# Side-chain recognition between a minibinder and a WD40 repeat protein

The target was a WD40 repeat domain-containing protein from Ignavibacteria.

Target sequence: MNLHKRRIVAYIIGKLYTEKEISKVFDKTTSSYNSITGEVTVSRINVYDTEKNELLTGSGDEKGISLYDFTTAKFIDLKISGEYFDGFDYESQKVFYGDIKENTVSFFDFQDSKHHYYIMVNENESITANMGLLI

Starting minibinder: MEELLEAYLRQIVALPLSKKSRGEVVKKFGKASRAWVNGDSDETFNKAMSDFLSVFGDAVDRDVNQ

Predicted starting complex, target first:
């Protein structure tokens, strides 16, 4: 999956798991913050990256979530099982998996065979994110 | 080896595992995959892979082969 879509998927995972007010994602690979907005519940997902004009929509239940990327017209299948997740990206035709520990999403994508780390930035703690202390 | 790990994860994604079994399988898969990607010792990788295959086999027996 491409860089921008992966950040949004990591945001969705982190928000569903923590159920906190999360407004930014810190991408450790690029050392950058990304502002992401939208609704994230198990039954309804509408997420927009305001900087890249990327929209993902989706719905699901406890068995799985189906996401749709309007930019590529391709689906992403996602399953969250406690602190673990796995899925498939129809654009890249590649599987991915990972885990959530505290406020960090560890994301392995077989598209590039790399670990990517995304820190969920809580609105109440956004002032500490610039110092590399994220929660 | 990377192709084999990818093939296993494709099976995990496609199989109708319960939420509980899926979490345990992905946990053990992730440990084996990380050991390989990080270049851990053969002993560490073989242990992690053996643990994964055991948990995966048990999950398939419970949730797929009833």
């Amino acid at each position: 999956m491409n860089l921008h879509k992966r950040r949004i998927v990591a945001y969705i995972i982190g928000k569903l798991y923590t159920e906190k007010e999360i407004s930014k994602v810190f991408d450790k690979t690029t050392s950058s913050y990304n502002s992401i907005t939208g609704e994230v519940t198990v039954s309804r997902i509408n997420v927009y990256d305001t900087e890249k004009n990327e929209l993902l929509t989706g719905s699901g239940d406890e068995k799985g979530i189906s996401l749709y990327d309007f930019t590529t017209a391709k689906f992403i299948d996602l399953k969250i099982s406690g602190e673990y997740f796995d899925g498939f990206d129809y654009e890249s035709q590649k599987v991915f998996y990972g885990d959530i520990k505290e406020n960090t999403v560890s994301f392995f994508d077989f598209q590039d065979s790399k670990h990517h780390y995304y820190i969920m930035v809580n609105e109440n703690e956004s002032i500490t994110a610039n110092m590399g202390l994220l929660i | 080896m990377e192709e084999l790990l990818e093939a296993y994860l494709r099976q995990i994604v496609a199989l109708p595992l319960s939420k509980k079994s899926r979490g345990e399988v992905v946990k053990k898969f992730g440990k084996a995959s990380r050991a390989w990607v990080n270049g851990d010792s053969d002993e560490t990788f073989n242990k992690a892979m053996s643990d994964f295959l055991s948990v995966f086999g048990d999950a398939v027996d419970r949730d797929v082969n009833q």

All structures and binding effects described here were predicted by computation, not measured.

## The polar contacts of the helices

The first design carried K19A/S33Q/R34K. In the starting binder, the initial parent, K19 lay against target S81, S33 hydrogen-bonded to target Y97, and R34 to target S106 and Y117. Here the replacements sharply lowered predicted binding. No reliable binding mode emerged, perhaps because those hydrogen bonds depended on side-chain length and shape.

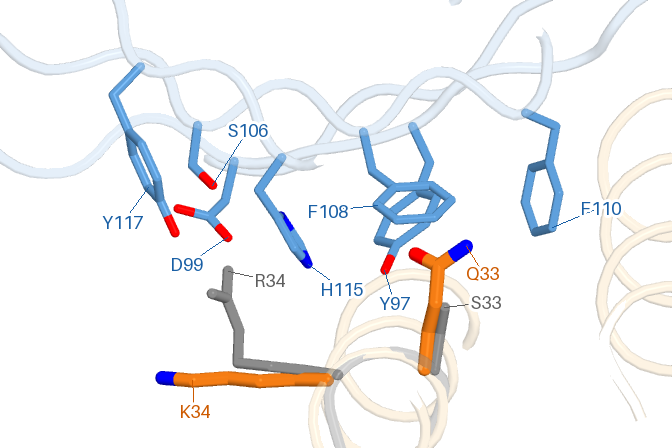
R34K and S33Q overlaid on the parent's pose near target Y97, S106 and Y117, with old side chains gray, new ones orange and target residues blue. In every panel, a dashed line is a polar contact in that particular model; only those that persist from model to model count as bonds in the text.

E6N/R22L/R34E altered the binder's salt bridges from E6 to target K94 and from R22 to target D86, along with R34's hydrogen bonds. There was reason to expect far weaker binding. The binder could not be placed with confidence; lost charge pairing was a plausible cause.

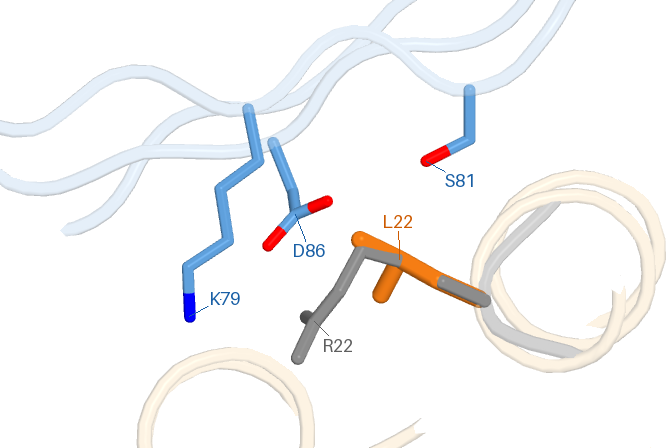
R22L overlaid on the parent's pose near target K79, S81 and D86.

## The loop and the central strands

P16D replaced a binder loop residue that had no persistent target contact. When introduced, it improved predicted binding. D16 formed a salt bridge with target K63, apparently adding an anchor at the rim. This design became the parent.

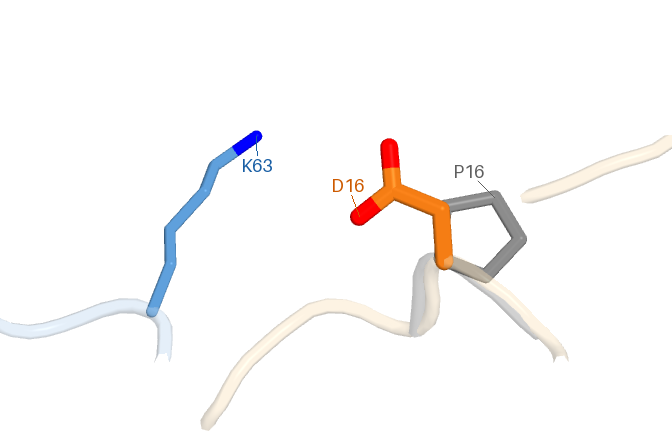
P16D beside target K63.

L9V/V26Y changed L9, which rested on target V95, F96, Y97 and F110, and V26, which met target Y84, D86 and Y97. Swapping in the pair was predicted to leave a much weaker binder, and the parent stood. V9 no longer reached F96. Y26 added a hydrogen bond to D86, but binder V13 and R22 lost some packing, suggesting a disturbed central fit that new peripheral contacts could not offset.

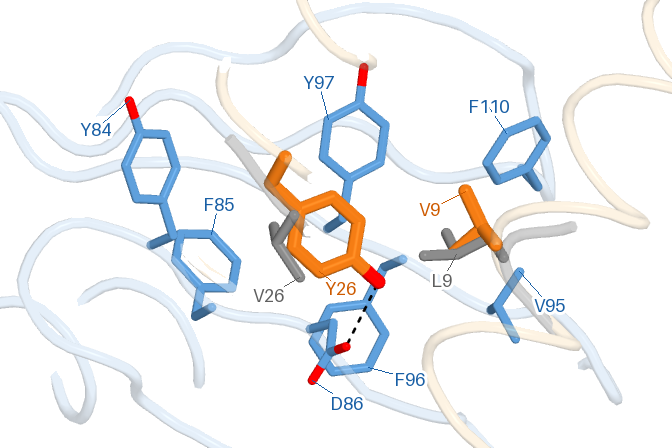
L9V and V26Y among target Y84, D86, V95, F96, Y97 and F110.

E2I/V13F replaced E2, which touched target F110 and hydrogen-bonded to S113, and V13, which covered target D86, G87 and V95. Here computed binding rose, and both replacements were carried forward. I2 lay against F110 and S113. F13 gave up V95 but spread onto target D77, K79 and F88. Glycine leaves room on a sheet's surface, so a ring over G87 plausibly helped, although neither replacement was tested alone.

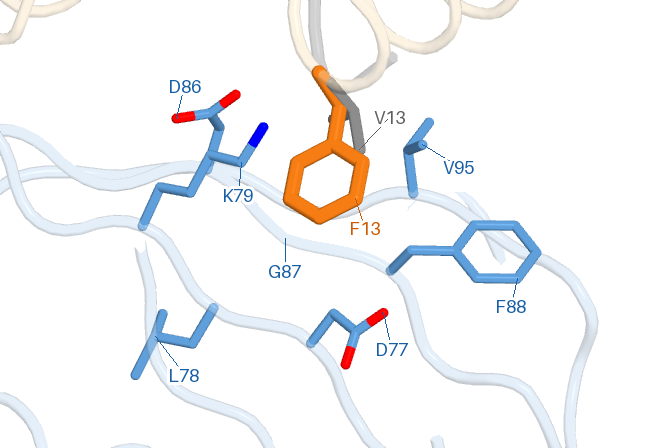
V13F with target D77, K79, D86, G87, F88 and V95.

R22S/G30W/R34T changed R22, paired with target D86; G30, which grazed target Y97; and R34, now against target S106 and H115. Far weaker binding was expected, and the parent was kept. No dependable complex was obtained. Losing the arginines or crowding the interface with tryptophan could each have been responsible.

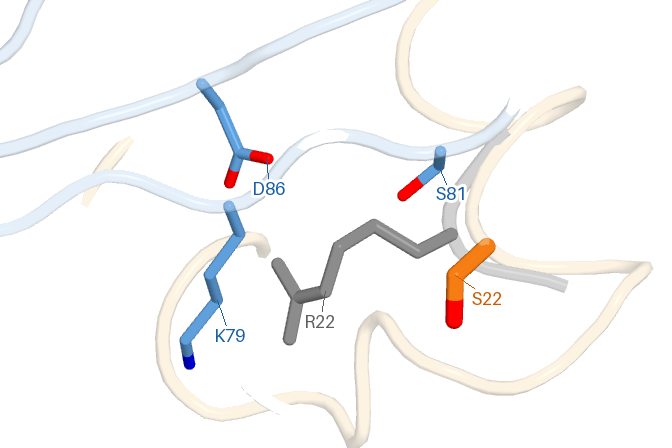
R22S overlaid on the parent's pose near target K79, S81 and D86.

## The aromatic contacts and their neighbors

F13A/F29M removed the binder's rings over target G87 and against target Y97 and F110, respectively. When introduced, the pair severely impaired modelled binding and was dropped. A13 kept only the backbone hydrogen bond to target K79, and M29 lost F110. A new salt bridge from binder R34 to target D99 apparently could not make up for the lost packing.

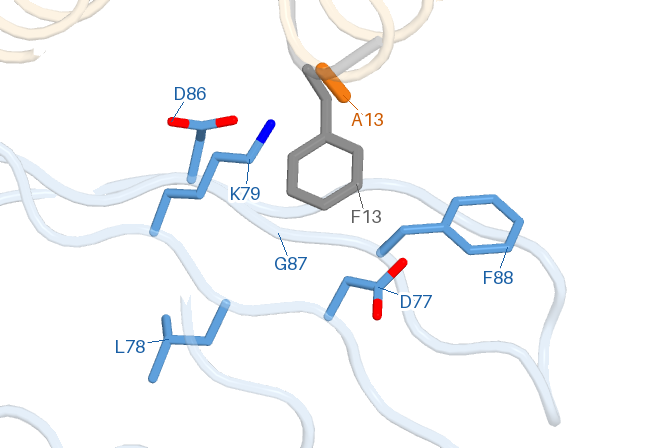
F13A with target D77, K79, D86, G87 and F88.

F29H changed only the ring against target Y97 and F110. Swapping in histidine gave a weaker predicted binder, so F29 stayed. H29 touched both residues, but binder S33 lost its hydrogen bond to Y97. A smaller, more polar ring probably suited this aromatic patch less well.

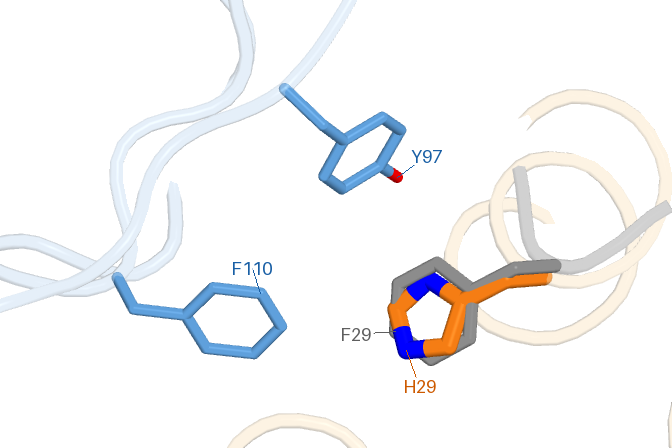
F29H beside target Y97 and F110.

E6S/K19I replaced E6, which paired with target K94 and touched F110, and K19, which lay on target S81. Here predicted binding fell, and the parent remained. S6 kept F110 but lost the salt bridge, which likely outweighed I19's added packing against target E62.

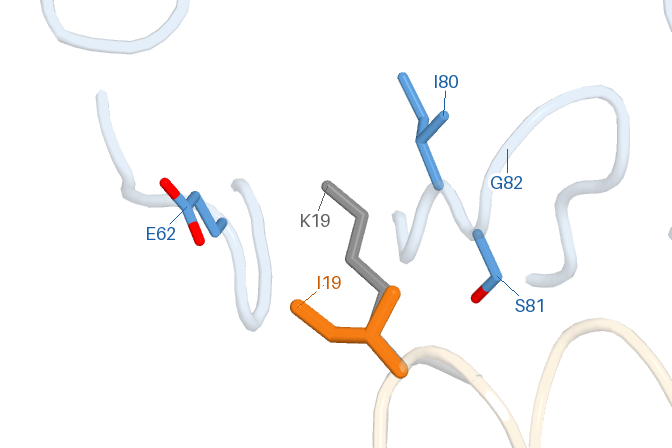
K19I near target E62, I80, S81 and G82.

L5F/S33H/V37E altered L5 on target F110, S33 on target Y97 and V37 on target F108. There was reason to expect stronger binding, and this design became the parent. F5 stayed on F110, H33 kept the hydrogen bond to Y97 while reaching F108, and E37 packed against and hydrogen-bonded to target H115. Broader coverage may have explained the gain, though the contributions were not separated.

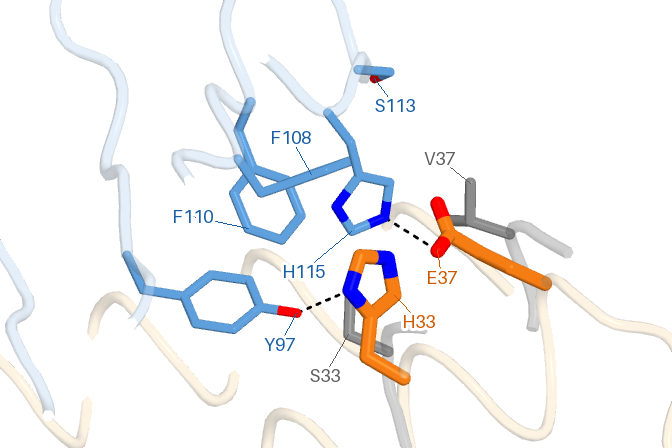
S33H and V37E with target Y97, F108, F110 and H115.

## The rim and the residues within it

R10A/G30E changed R10, which hydrogen-bonded to the backbone of target Q93 and lay on V95, and G30, at the edge of target Y97. When introduced, the pair greatly impaired predicted binding and was discarded. The bound arrangement was uncertain. R10's contacts may have mattered despite the like charge of target K94 nearby, or position 30 may have lacked room for a side chain.

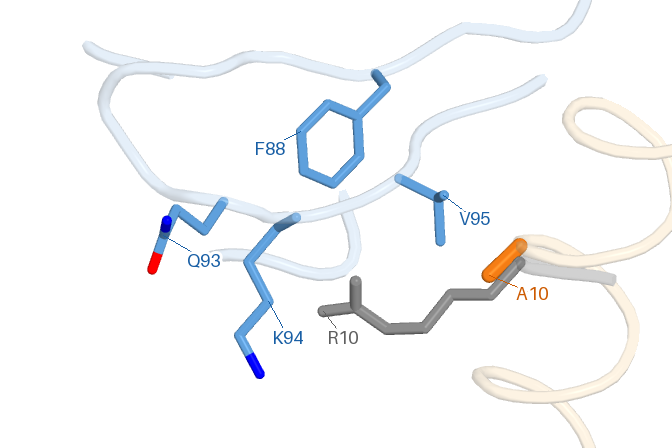
R10A overlaid on the parent's pose near target F88, Q93, K94 and V95.

K19R replaced a lysine that now both touched target S81 and paired with target E62. Swapping in arginine left an about equally good predicted binder, and K19 was retained. R19 kept S81 without the salt bridge, suggesting that this pairing contributed little.

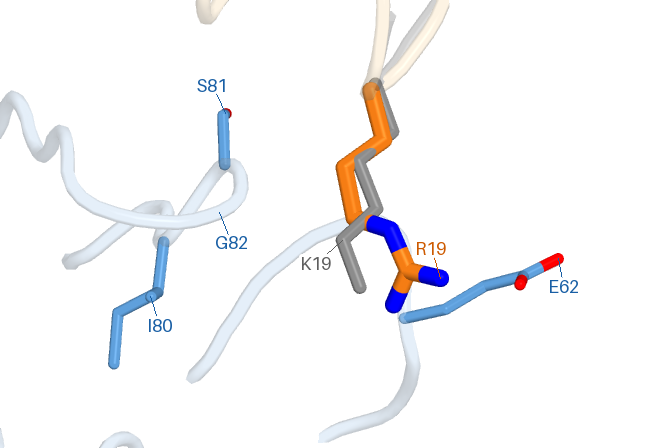
K19R near target E62, I80, S81 and G82.

I2N/E6V changed binder residues lying on target F110, with E6 also paired to target K94. Here computed binding dropped steeply, and the parent stood. Both new residues still met F110, but the salt bridge was gone, as with E6S. That loss and a polar asparagine against the ring were likely causes.

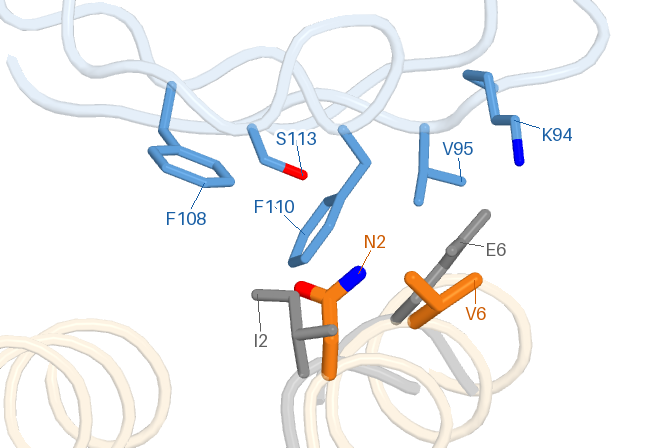
E6V and I2N with target K94, F110 and S113.

I12G/L15I/F29E altered I12 and L15, which only brushed target D86 and K79, respectively, and F29, on target Y97 and F110. Much weaker binding was expected, and the design was set aside. No convincing placement was found. A charge in the aromatic patch may have been costly, and glycine may have loosened the first helix.

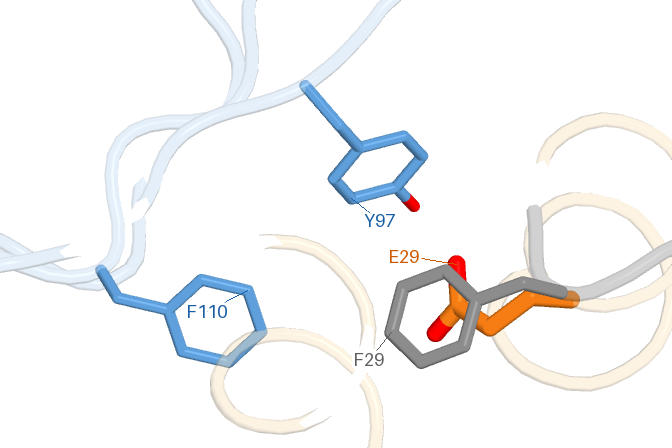
F29E overlaid on the parent's pose beside target Y97 and F110.

F13P/E37Q replaced the ring over target G87 and the glutamate on target H115. When introduced, the pair strongly impaired modelled binding and was not kept. Hydrogen bonds to target K79 and H115 survived, but both positions lost their packing. As with F13A, the missing ring probably mattered, and proline may also have strained the helix.

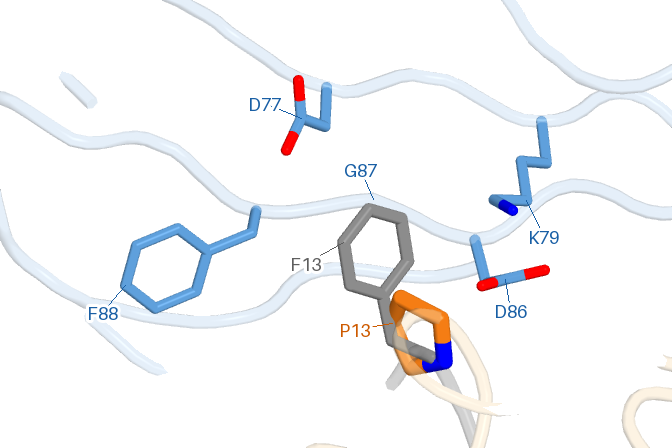
F13P with target D77, K79, D86, G87 and F88.

I12N/D16Q changed I12, in marginal contact with target D86, and D16, paired with target K63. Swapping in the pair was predicted to leave a far weaker binder, so the parent remained. No trustworthy complex emerged. Glutamine could not supply the salt bridge, and I12 may have supported the binder's own fold, a role its target contacts could not establish.

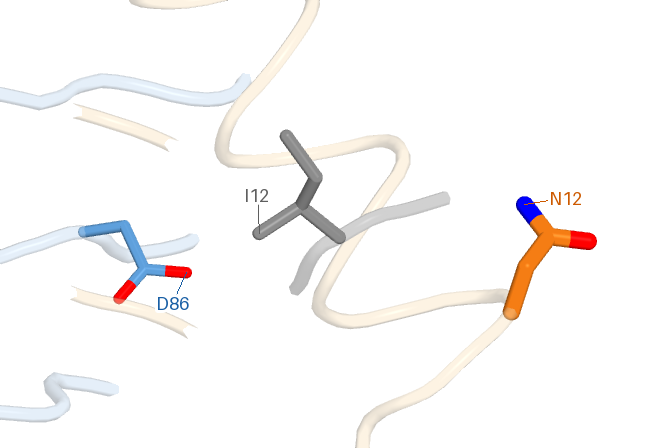
I12N overlaid on the parent's pose beside target D86.

## The whole interface

The best design combined E2I/L5F/V13F/P16D/S33H/V37E. It had a confidently modelled interface and was predicted to bind far better than the starting minibinder.

Final sequence: MIELFEAYLRQIFALDLSKKSRGEVVKKFGKAHRAWENGDSDETFNKAMSDFLSVFGDAVDRDVNQ

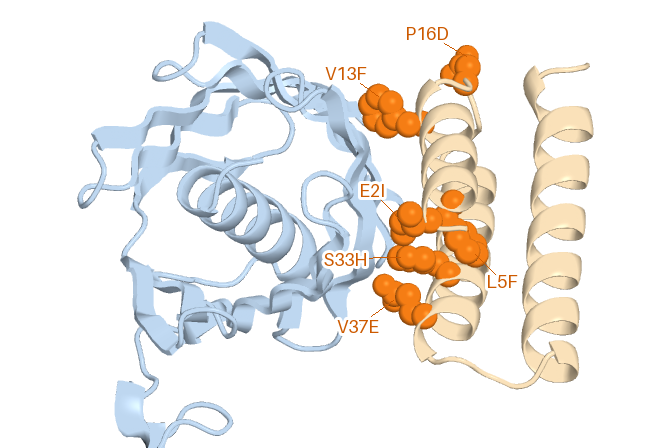
The final complex, with the target pale blue, the binder pale orange and side chains that differ from the start as orange spheres.

The predictions favored a hydrophobic center on the binder: phenylalanine at 13 over target G87, L9 and F29 against target Y97 and F110, a compact V26, and nonpolar residues at 2 and 5 on target F110. Around it they favored acidic residues at 6 and 16 for target K94 and K63, arginines at 10, 22 and 34 for target Q93, D86 and S106, and hydrogen-bonding H33 and E37 for target Y97 and H115. Binder position 19 accepted lysine or arginine.

They disfavored designs that shrank binder residues 9 or 13, made 12 or 29 polar, enlarged G30, or removed the charges at 6, 16 or 22. Most of these preferences were inferred from combined replacements, since only P16D, F29H and K19R were examined alone.